# Side-chain changes in a minibinder against adenylate kinase

The target is adenylate kinase from unclassified Candidatus Micrarchaeota.

Target sequence: MGRVIVLFGAPGSGKGTQGEMLEKQFGLPRVSTGDLFRALPDEGAGKEIQELMAHGSLVPDEKVIELLKQELAKSAYENGFILDGFPRTVPQAKALDALLAELNQALEAVVYLDASEAEIKRRLGGRWTCRECNKIYNFRGKPAAECSECGGALYQREDDTPHGIEQRLRTYRQKTAPLINYYQGKGVLRKVAVPDRAQKEDVFKLVLKQLGAGTENKRK

Starting binder sequence: HEEPDRMEELLREYKEVRKKLSEERKRELDRMFIRLFYVFYWLIEDGGLTFEEIYRIMRRVLEDYSRGNIKAAKREIASLIDRVEE

Predicted structure:
Amino acid sequence: MGRVIVLFGAPGSGKGTQGEMLEKQFGLPRVSTGDLFRALPDEGAGKEIQELMAHGSLVPDEKVIELLKQELAKSAYENGFILDGFPRTVPQAKALDALLAELNQALEAVVYLDASEAEIKRRLGGRWTCRECNKIYNFRGKPAAECSECGGALYQREDDTPHGIEQRLRTYRQKTAPLINYYQGKGVLRKVAVPDRAQKEDVFKLVLKQLGAGTENKRK
Amino acid sequence: HEEPDRMEELLREYKEVRKKLSEERKRELDRMFIRLFYVFYWLIEDGGLTFEEIYRIMRRVLEDYSRGNIKAAKREIASLIDRVEE
């Protein structure tokens, strides 16, 4: 009954921007894993941190899936939602399928924003960080010498350099190819070829076209 | 996969910093760290971070916090969360 849309794409593909535009266009709430992490409750956090450290553990998939379940069970999501940042693997996709079934919802589409390596490098490669206060700057050309807020020197993190971006893309593509195949096999993948240097509005028109094509006749 | 010796060292450092804080400041530090643990799980799965980098980031957040450089610590965490959404 409701519209459930997953946004998918490599770092720098524009999925966050497109998700905001879909949210506004369709009035669907958007949920991202980043938002879930920003909203983590304070109660018990000190005990949880100390237990994780004592056991030498990070937070497992099951904890993140439980956060999603709790959020998506709210009445705000009963008419559908836009999900960003999950899933990122086939096991997570299968867990999402099970979760949606429990909520009496079904995945309408997975919108895959397929941007070229060159475009992703262009979008991510201008990010610089202040060594002293960690403020983030995005430059289209030559970076400023100093932080405008505190006067500290600016530097580029290794993962923001061209080489670092290439490595992030290689890892992303290696881990997500099975996920693309999974959703293509289920008939819900909607691939959007992001044109180089396209404006967000032009990409959004392509997204809407793919969503319209998918809703015309998909019954299984 | 875990690195118990590094986590045990980090736990000791975390407790030492936390011990010196008011109750309000303890809750603030705990909020920062619980977000890091959730974020690190996701970022290490991407192959973008190693456990060594995670330990260095946690220590840097503790150091910034203990020196009163709270804005820098909060910005690092916000930046990491933003990278989860990339």

All structures and binding outcomes described here are computational predictions, and none has been measured.

## 1. Variant E2H + I34W + D64N + R75Y

For E2H + I34W + D64N + R75Y, predicted binding decreases relative to the starting design, which remains the parent. Binder W34 keeps the isoleucine's contacts with target A45, E48 and I49 and also reaches L40 and L52. However, binder H2 leaves target G56, and binder Y75 replaces a salt bridge to target E149 with a hydrogen bond. These losses may outweigh the added hydrophobic contact.

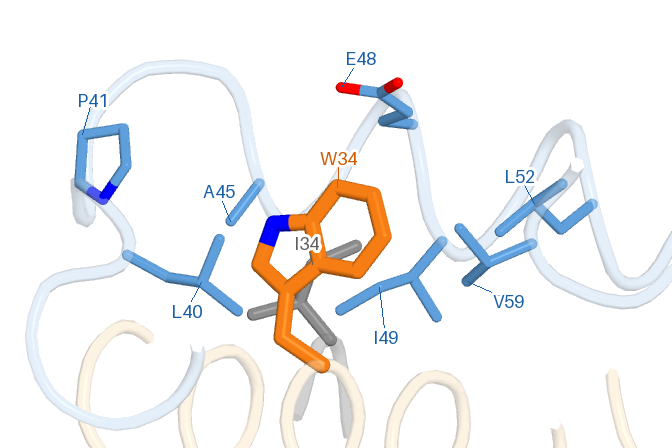
Binder change I34W, with the old side chain in gray, the new one in orange, and target residues including L40, I49 and L52 in blue. The close-ups each come from a single predicted structure, whose polar contacts are dashed; the text counts only contacts that most of the models share.

## 2. Variant Y38G + L80Q + D82Q + R83D

When Y38G + L80Q + D82Q + R83D is introduced into the parent, predicted binding declines sharply. The variant cannot be placed reliably, so its contacts are unknown. In the parent, binder Y38 lies among target F37, L40, V59 and V64, while binder D82 pairs with target R38 and binder R83 with target D159 and D160. Removing the ring and these complementary charges together plausibly undermines both helices 2 and 4 as anchors.

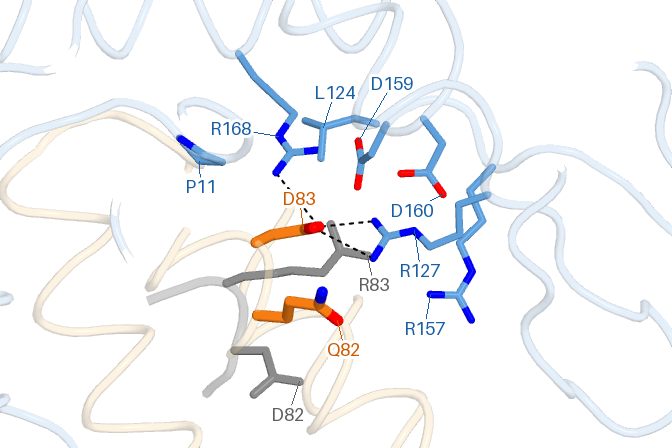
Binder changes R83D and D82Q, with target residues including R127, R157, D159 and D160.

## 3. Variant D30H + L43I + E76R + S79M

With D30H + L43I + E76R + S79M present, the binder's hold is expected to loosen considerably. On binder helix 2, H30 gains a hydrogen bond to the backbone of target G46 but loses target A45. The other new side chains make no stable target contact, and helix 1 loses some packing against target M53 and A54. These modest differences do not explain the size of the decline.

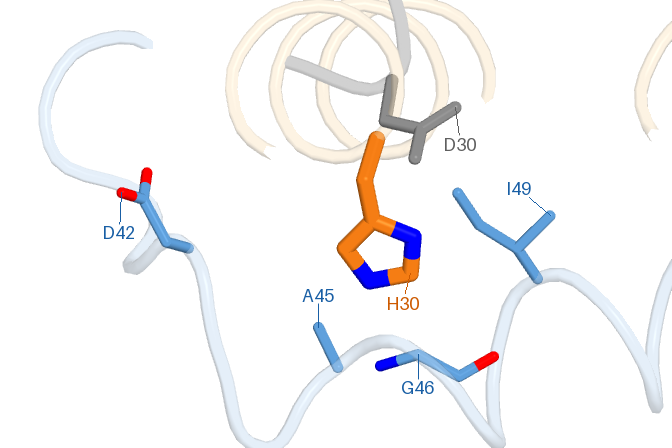
Binder change D30H, with target D42, A45, G46 and I49.

## 4. Variant D30E + I81V

In a word, the prediction for D30E + I81V is worse. Binder E30 keeps its charge but loses target A45, while the smaller V81 still meets target G34 and R38. Helix 2 also loses contacts with target F37, M53 and P60, suggesting that even conservative changes can disturb its seating.

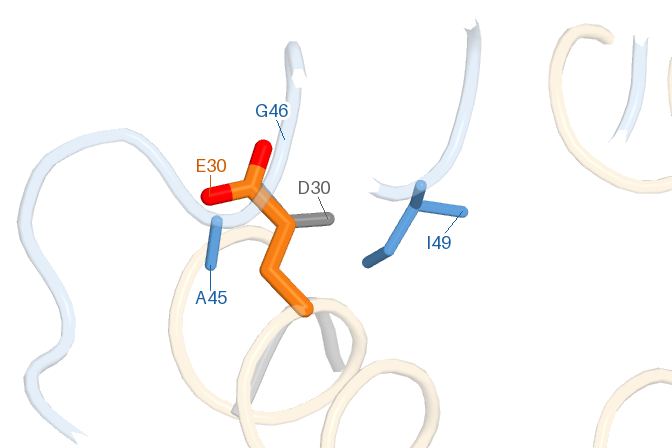
Binder change D30E, with target A45, G46 and I49.

## 5. Variant E2R + R75E + E76N + R83E

For E2R + R75E + E76N + R83E, the computed effect on binding is a large decrease. Binder E83 pairs with target R127 but gives up the arginine's salt bridges to target D159 and D160. Binder E75 likewise pairs with target K135 while facing the like charge of target E149. Both patches carry mixed charges, so reversal may cost more than the new pairings return.

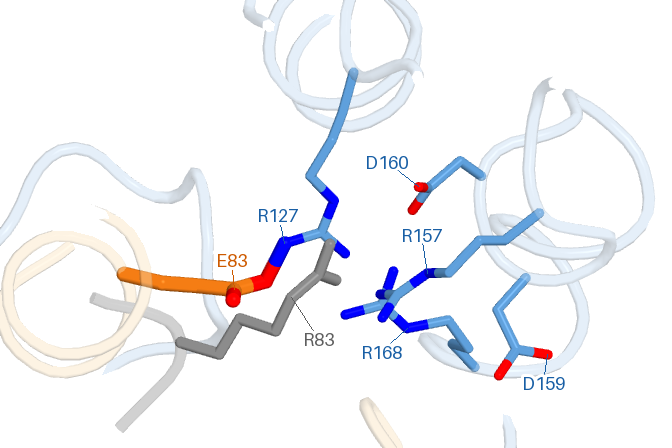
Binder change R83E, with target R127, R157, D159, D160 and R168.

## 6. Variant Y14H + F40L + E45D + E85K

When Y14H + F40L + E45D + E85K enters the parent, modelled binding declines. Near the binder's C-terminus, K85 forms a salt bridge with target D35, but loses hydrogen bonds to target K15 and S32 and brings a positive charge beside target R38. Binder H14 only grazes target I49, where tyrosine rested against I49 and M53. Either loss could offset the new salt bridge from binder D45 to target R88.

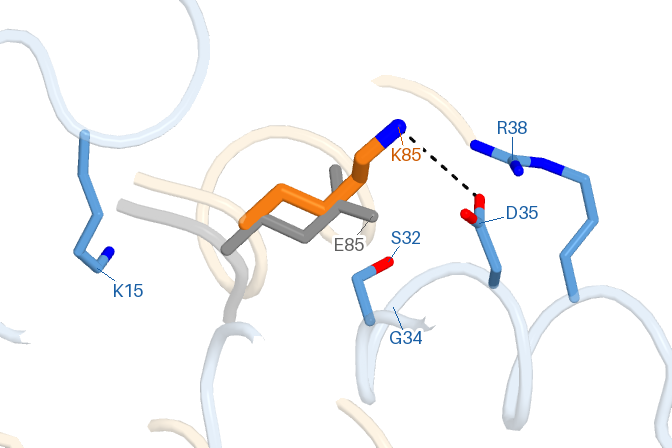
Binder change E85K, with target K15, S32, G34, D35 and R38.

## 7. Variant D30N + W42D + F51V + R75N

Provided D30N + W42D + F51V + R75N is present, the binder's hold is predicted to loosen. Binder W42 fills a largely hydrophobic site lined by target T33, F37, V64, F86 and R88, of which the small, charged aspartate retains only R88. Vacating this site is a likely cost, although binder N30 also loses target A45 and binder N75 loses the salt bridge to target E149.

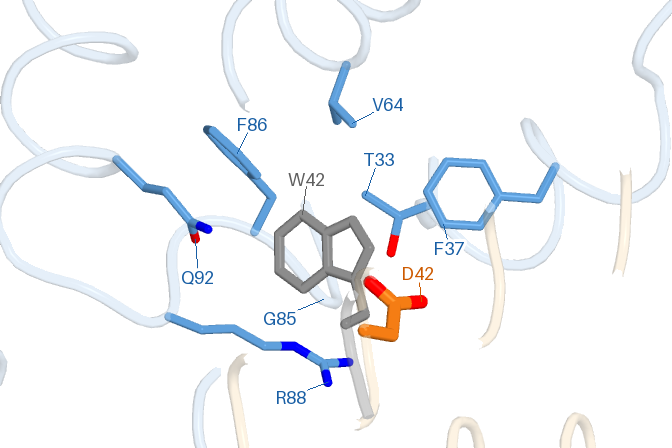
Binder change W42D, with target residues including T33, F37, V64, F86 and R88.

## 8. Variant Y41N + A72R

The predicted effect of Y41N + A72R is best summed up as neutral, and the parent is retained. Binder Y41 spans target L58 to D61, whereas N41 contacts only V59 and hydrogen-bonds to its backbone. Binder R72 adds hydrogen bonds to the backbone of target R131 and E132. Either the ring is dispensable or the new bonds compensate for it.

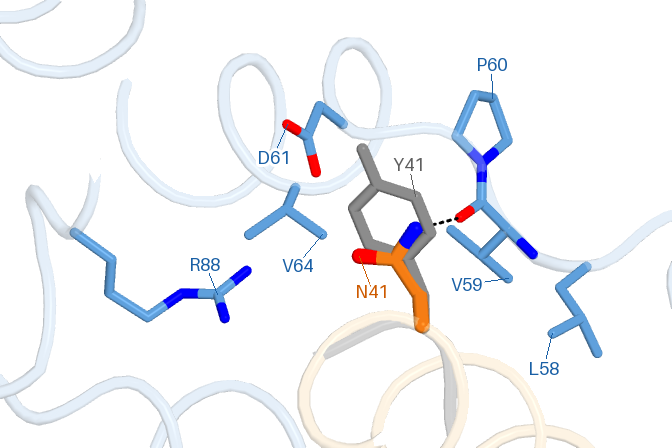
Binder change Y41N, with target residues including L58, V59, P60 and D61.

## 9. Variant R35Q + Y41Q

For R35Q + Y41Q, predicted binding increases, and this variant becomes the parent. Binder Q35 hydrogen-bonds to the backbone of target F37 as well as R38, and binder R31 gains bonds to the backbone of target R38 and L40. Binder Q41 keeps target L58 and V59 but releases P60 and D61. The added backbone bonding and the removal of a positive charge beside target R38 may both help, but neither change is tested alone.

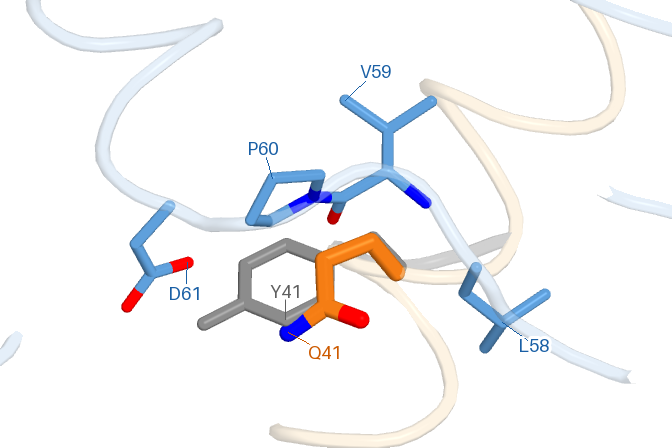
Binder change Y41Q, with target L58, V59, P60 and D61.

## 10. Variant I54T + A72L

When I54T + A72L is introduced into the new parent, predicted binding holds steady, and neither change is kept. Binder T54 loses a marginal contact with target L58. Binder L72 stays against target C133 without the backbone hydrogen bond to target N134, and binder K71 loses its salt bridge to target E149. These interactions appear to contribute little.

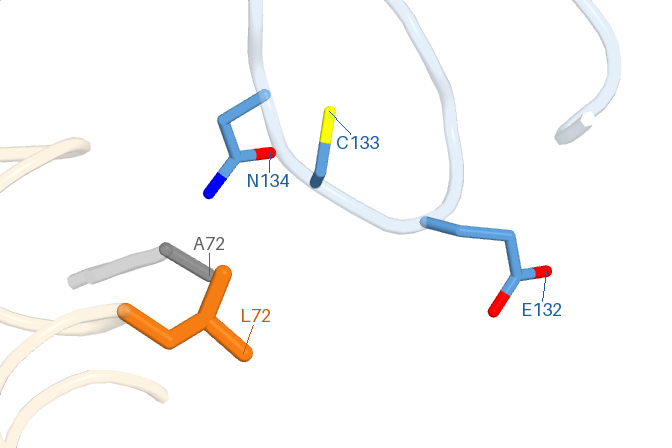
Binder change A72L, with target E132, C133 and N134.

## 11. Variant M7W + F33R + Y38L + E86D

With M7W + F33R + Y38L + E86D in place, the binder's hold is expected to loosen. The pose shifts, binder W7 leaves target M53 and G56, and binder R33 lacks the phenylalanine's packing against target I49 and M53. Binder L38 gains target I49 but no longer reaches K63, V64 or L67. Binder D86 adds a salt bridge to target R157, though close to the acidic target D159 and D160. Lost hydrophobic packing is a plausible cause.

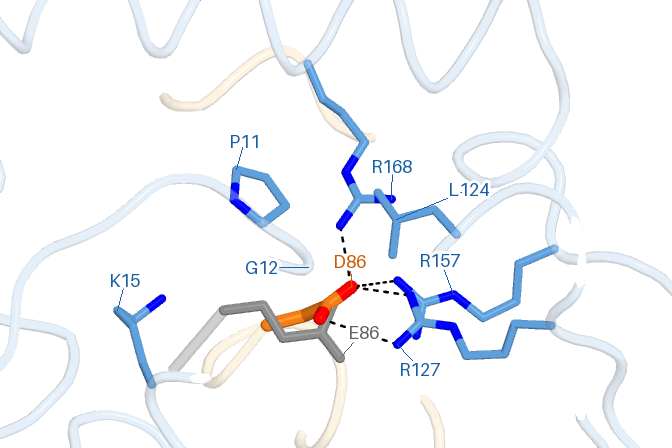
Binder change E86D, with target residues including K15, R127, R157 and R168.

## 12. Variant M7F + R31K + Y38L + F51Y

In short, M7F + R31K + Y38L + F51Y is predicted to bind worse. Binder L38 again falls short of target K63, V64 and L67. Binder F7 loses target M53, and binder K31 bonds to the backbone of target L40 but no longer R38. Every replacement of binder Y38 accompanies a decline, which suggests that its long aromatic side chain matters, although other changes are always present.

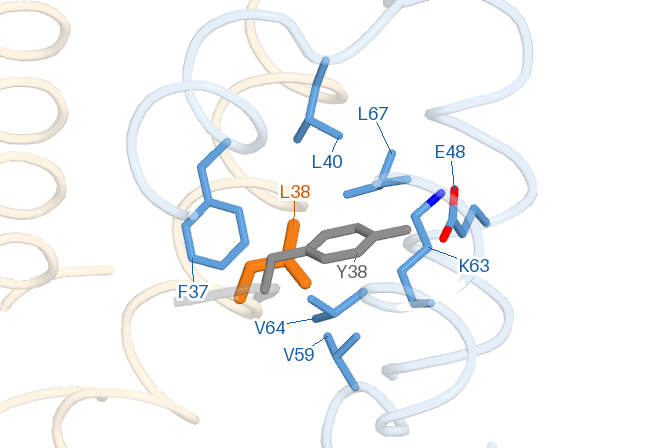
Binder change Y38L, with target residues including F37, L40, V59, V64 and L67.

## 13. Variant I34A + D46N + G47Q + E85D

For I34A + D46N + G47Q + E85D, the computed effect on binding is an increase, and all four changes pass into the parent. Binder N46 trades a salt bridge with target R88 for packing against it and a hydrogen bond to target Q92, while binder Q47 hydrogen-bonds to target R88. The shorter binder D85 keeps its links to target K15, S32 and R38 and adds a bond to the target G34 backbone. Binder A34 only brushes the target, and the pose shifts. Less bulk there may allow the polar contacts to settle, but the contributions cannot be separated.

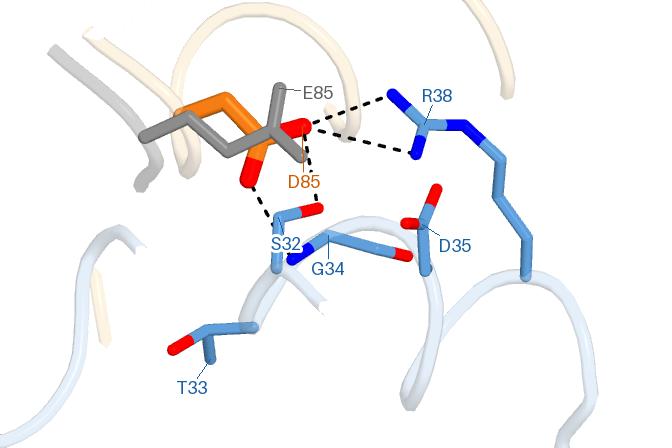
Binder change E85D, with target S32, T33, G34, D35 and R38.

## 14. Variant K20R + F33R

When K20R + F33R is introduced into this parent, predicted binding declines steeply. Binder position 20 has no stable target contact before or after, and R33 loses only a light touch on target I49. However, binder L11 loses target L52, and binder Y14 loses target I49 and M53. The effect may be indirect, with a charge at position 33 disturbing how helix 1 meets this hydrophobic surface.

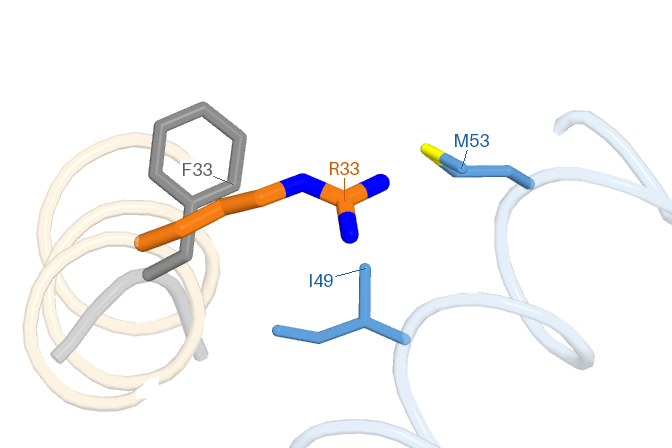
Binder change F33R, with target I49 and M53.

## 15. Variant R31L + F37M + E53R + D85T

Provided R31L + F37M + E53R + D85T is present, the modelled hold on the target loosens. Binder L31 loses the arginine's hydrogen bonds to the target backbone and its salt bridge to target D42. Binder T85 preserves the local hydrogen bonds but loses the salt bridge to target R38. Binder M37 still meets target L52, and binder R53 now pairs with target E158, apparently without making up for those losses.

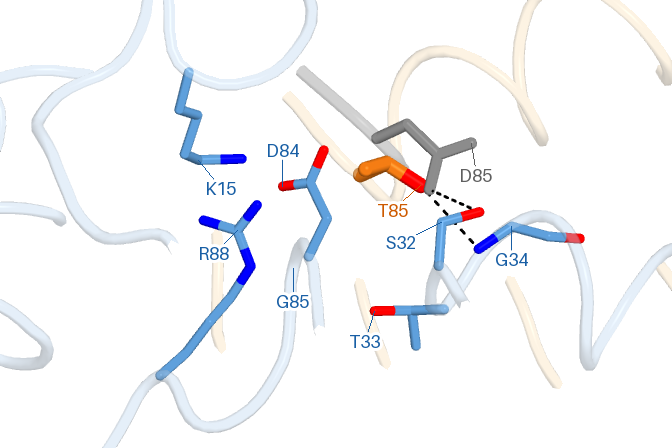
Binder change D85T, with target residues including K15, S32, G34, D84 and R88.

## 16. Variant L11A + F37E + L49F + D85E

The prediction for L11A + F37E + L49F + D85E is, in a word, worse. Binder A11 loses target L52, while binder E37 sets a carboxylate against the nonpolar target I49 and L52, probably at a desolvation cost. Binder E85 loses hydrogen bonds to target K15 and G34, and binder F49 keeps the leucine's partners. The result is compatible with a preference for aspartate at position 85 but does not isolate it.

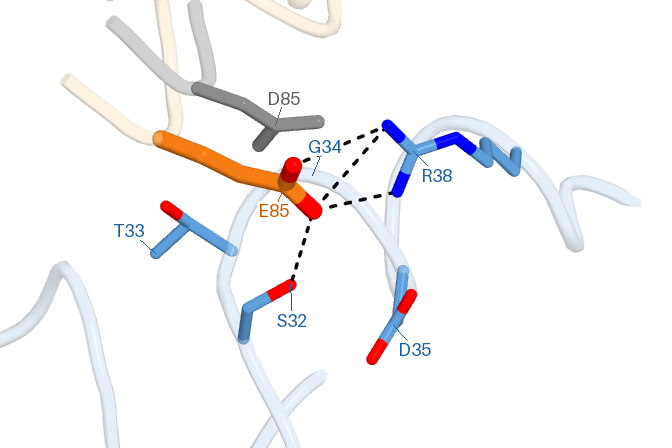
Binder change D85E, with target S32, T33, G34, D35 and R38.

## 17. Variant T50D + S79D

With T50D + S79D present, the binder's hold is expected to stay about the same, and the parent is retained. Binder D79 turns a glancing contact with target N134 into a hydrogen bond. Binder loop residue D50 newly contacts the like-charged target E158, which loses both its salt bridge with binder R56 and its unfavorable proximity to binder E53. These effects may roughly cancel.

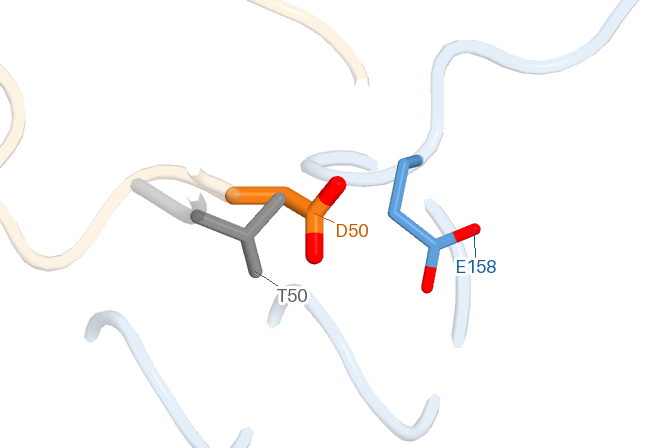
Binder change T50D, with target E158.

## Final design and interface preferences

The best design is variant 13, which carries I34A + R35Q + Y41Q + D46N + G47Q + E85D relative to the start. Its interface is modelled with confidence, and its predicted binding is far better than that of the starting design.

Final sequence: HEEPDRMEELLREYKEVRKKLSEERKRELDRMFAQLFYVFQWLIENQGLTFEEIYRIMRRVLEDYSRGNIKAAKREIASLIDRVDE

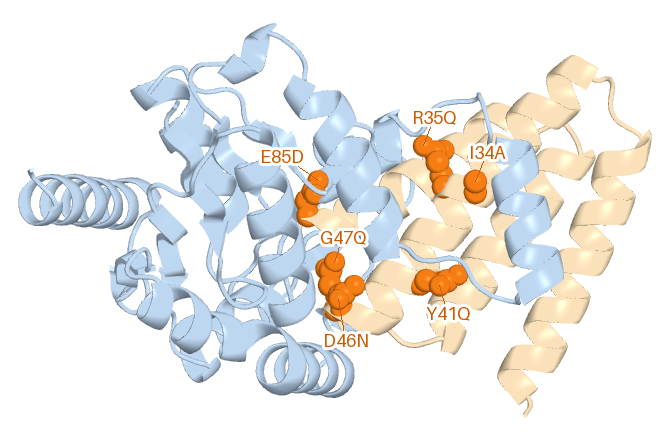
The final complex, with the target in pale blue, the binder in pale orange and side chains that differ from the start as orange spheres.

The predictions favor a hydrophobic center on binder helix 2, although every positional preference is inferred from combined changes. Large aromatics at binder positions 38 and 42 suit the surface around target F37, V59, V64 and F86. Binder L11, Y14 and F37, perhaps supported by F33, cover target I49, L52 and M53.

Around this center, the predictions favor hydrogen-bonding side chains: binder R31 and Q35 along the backbone of target F37 to L40, binder Q41 at target L58, and binder N46 and Q47 beside target R88 and Q92. Alanine suffices at binder position 34, and aspartate fares best at position 30. The binder's C-terminus calls for matched charges, with D82 and D85 facing target R38, binder R83 facing target D159, and binder E86 facing target R127, R157 and R168.

The predictions disfavor shrinking binder Y38 or W42, placing charges at positions 33 or 37, and reversing the charges at positions 83 or 85. New polar contacts at binder positions 53, 72 and 79 bring no net gain in the combinations tried, so the favored designs keep the aromatic center and the C-terminal salt bridges intact.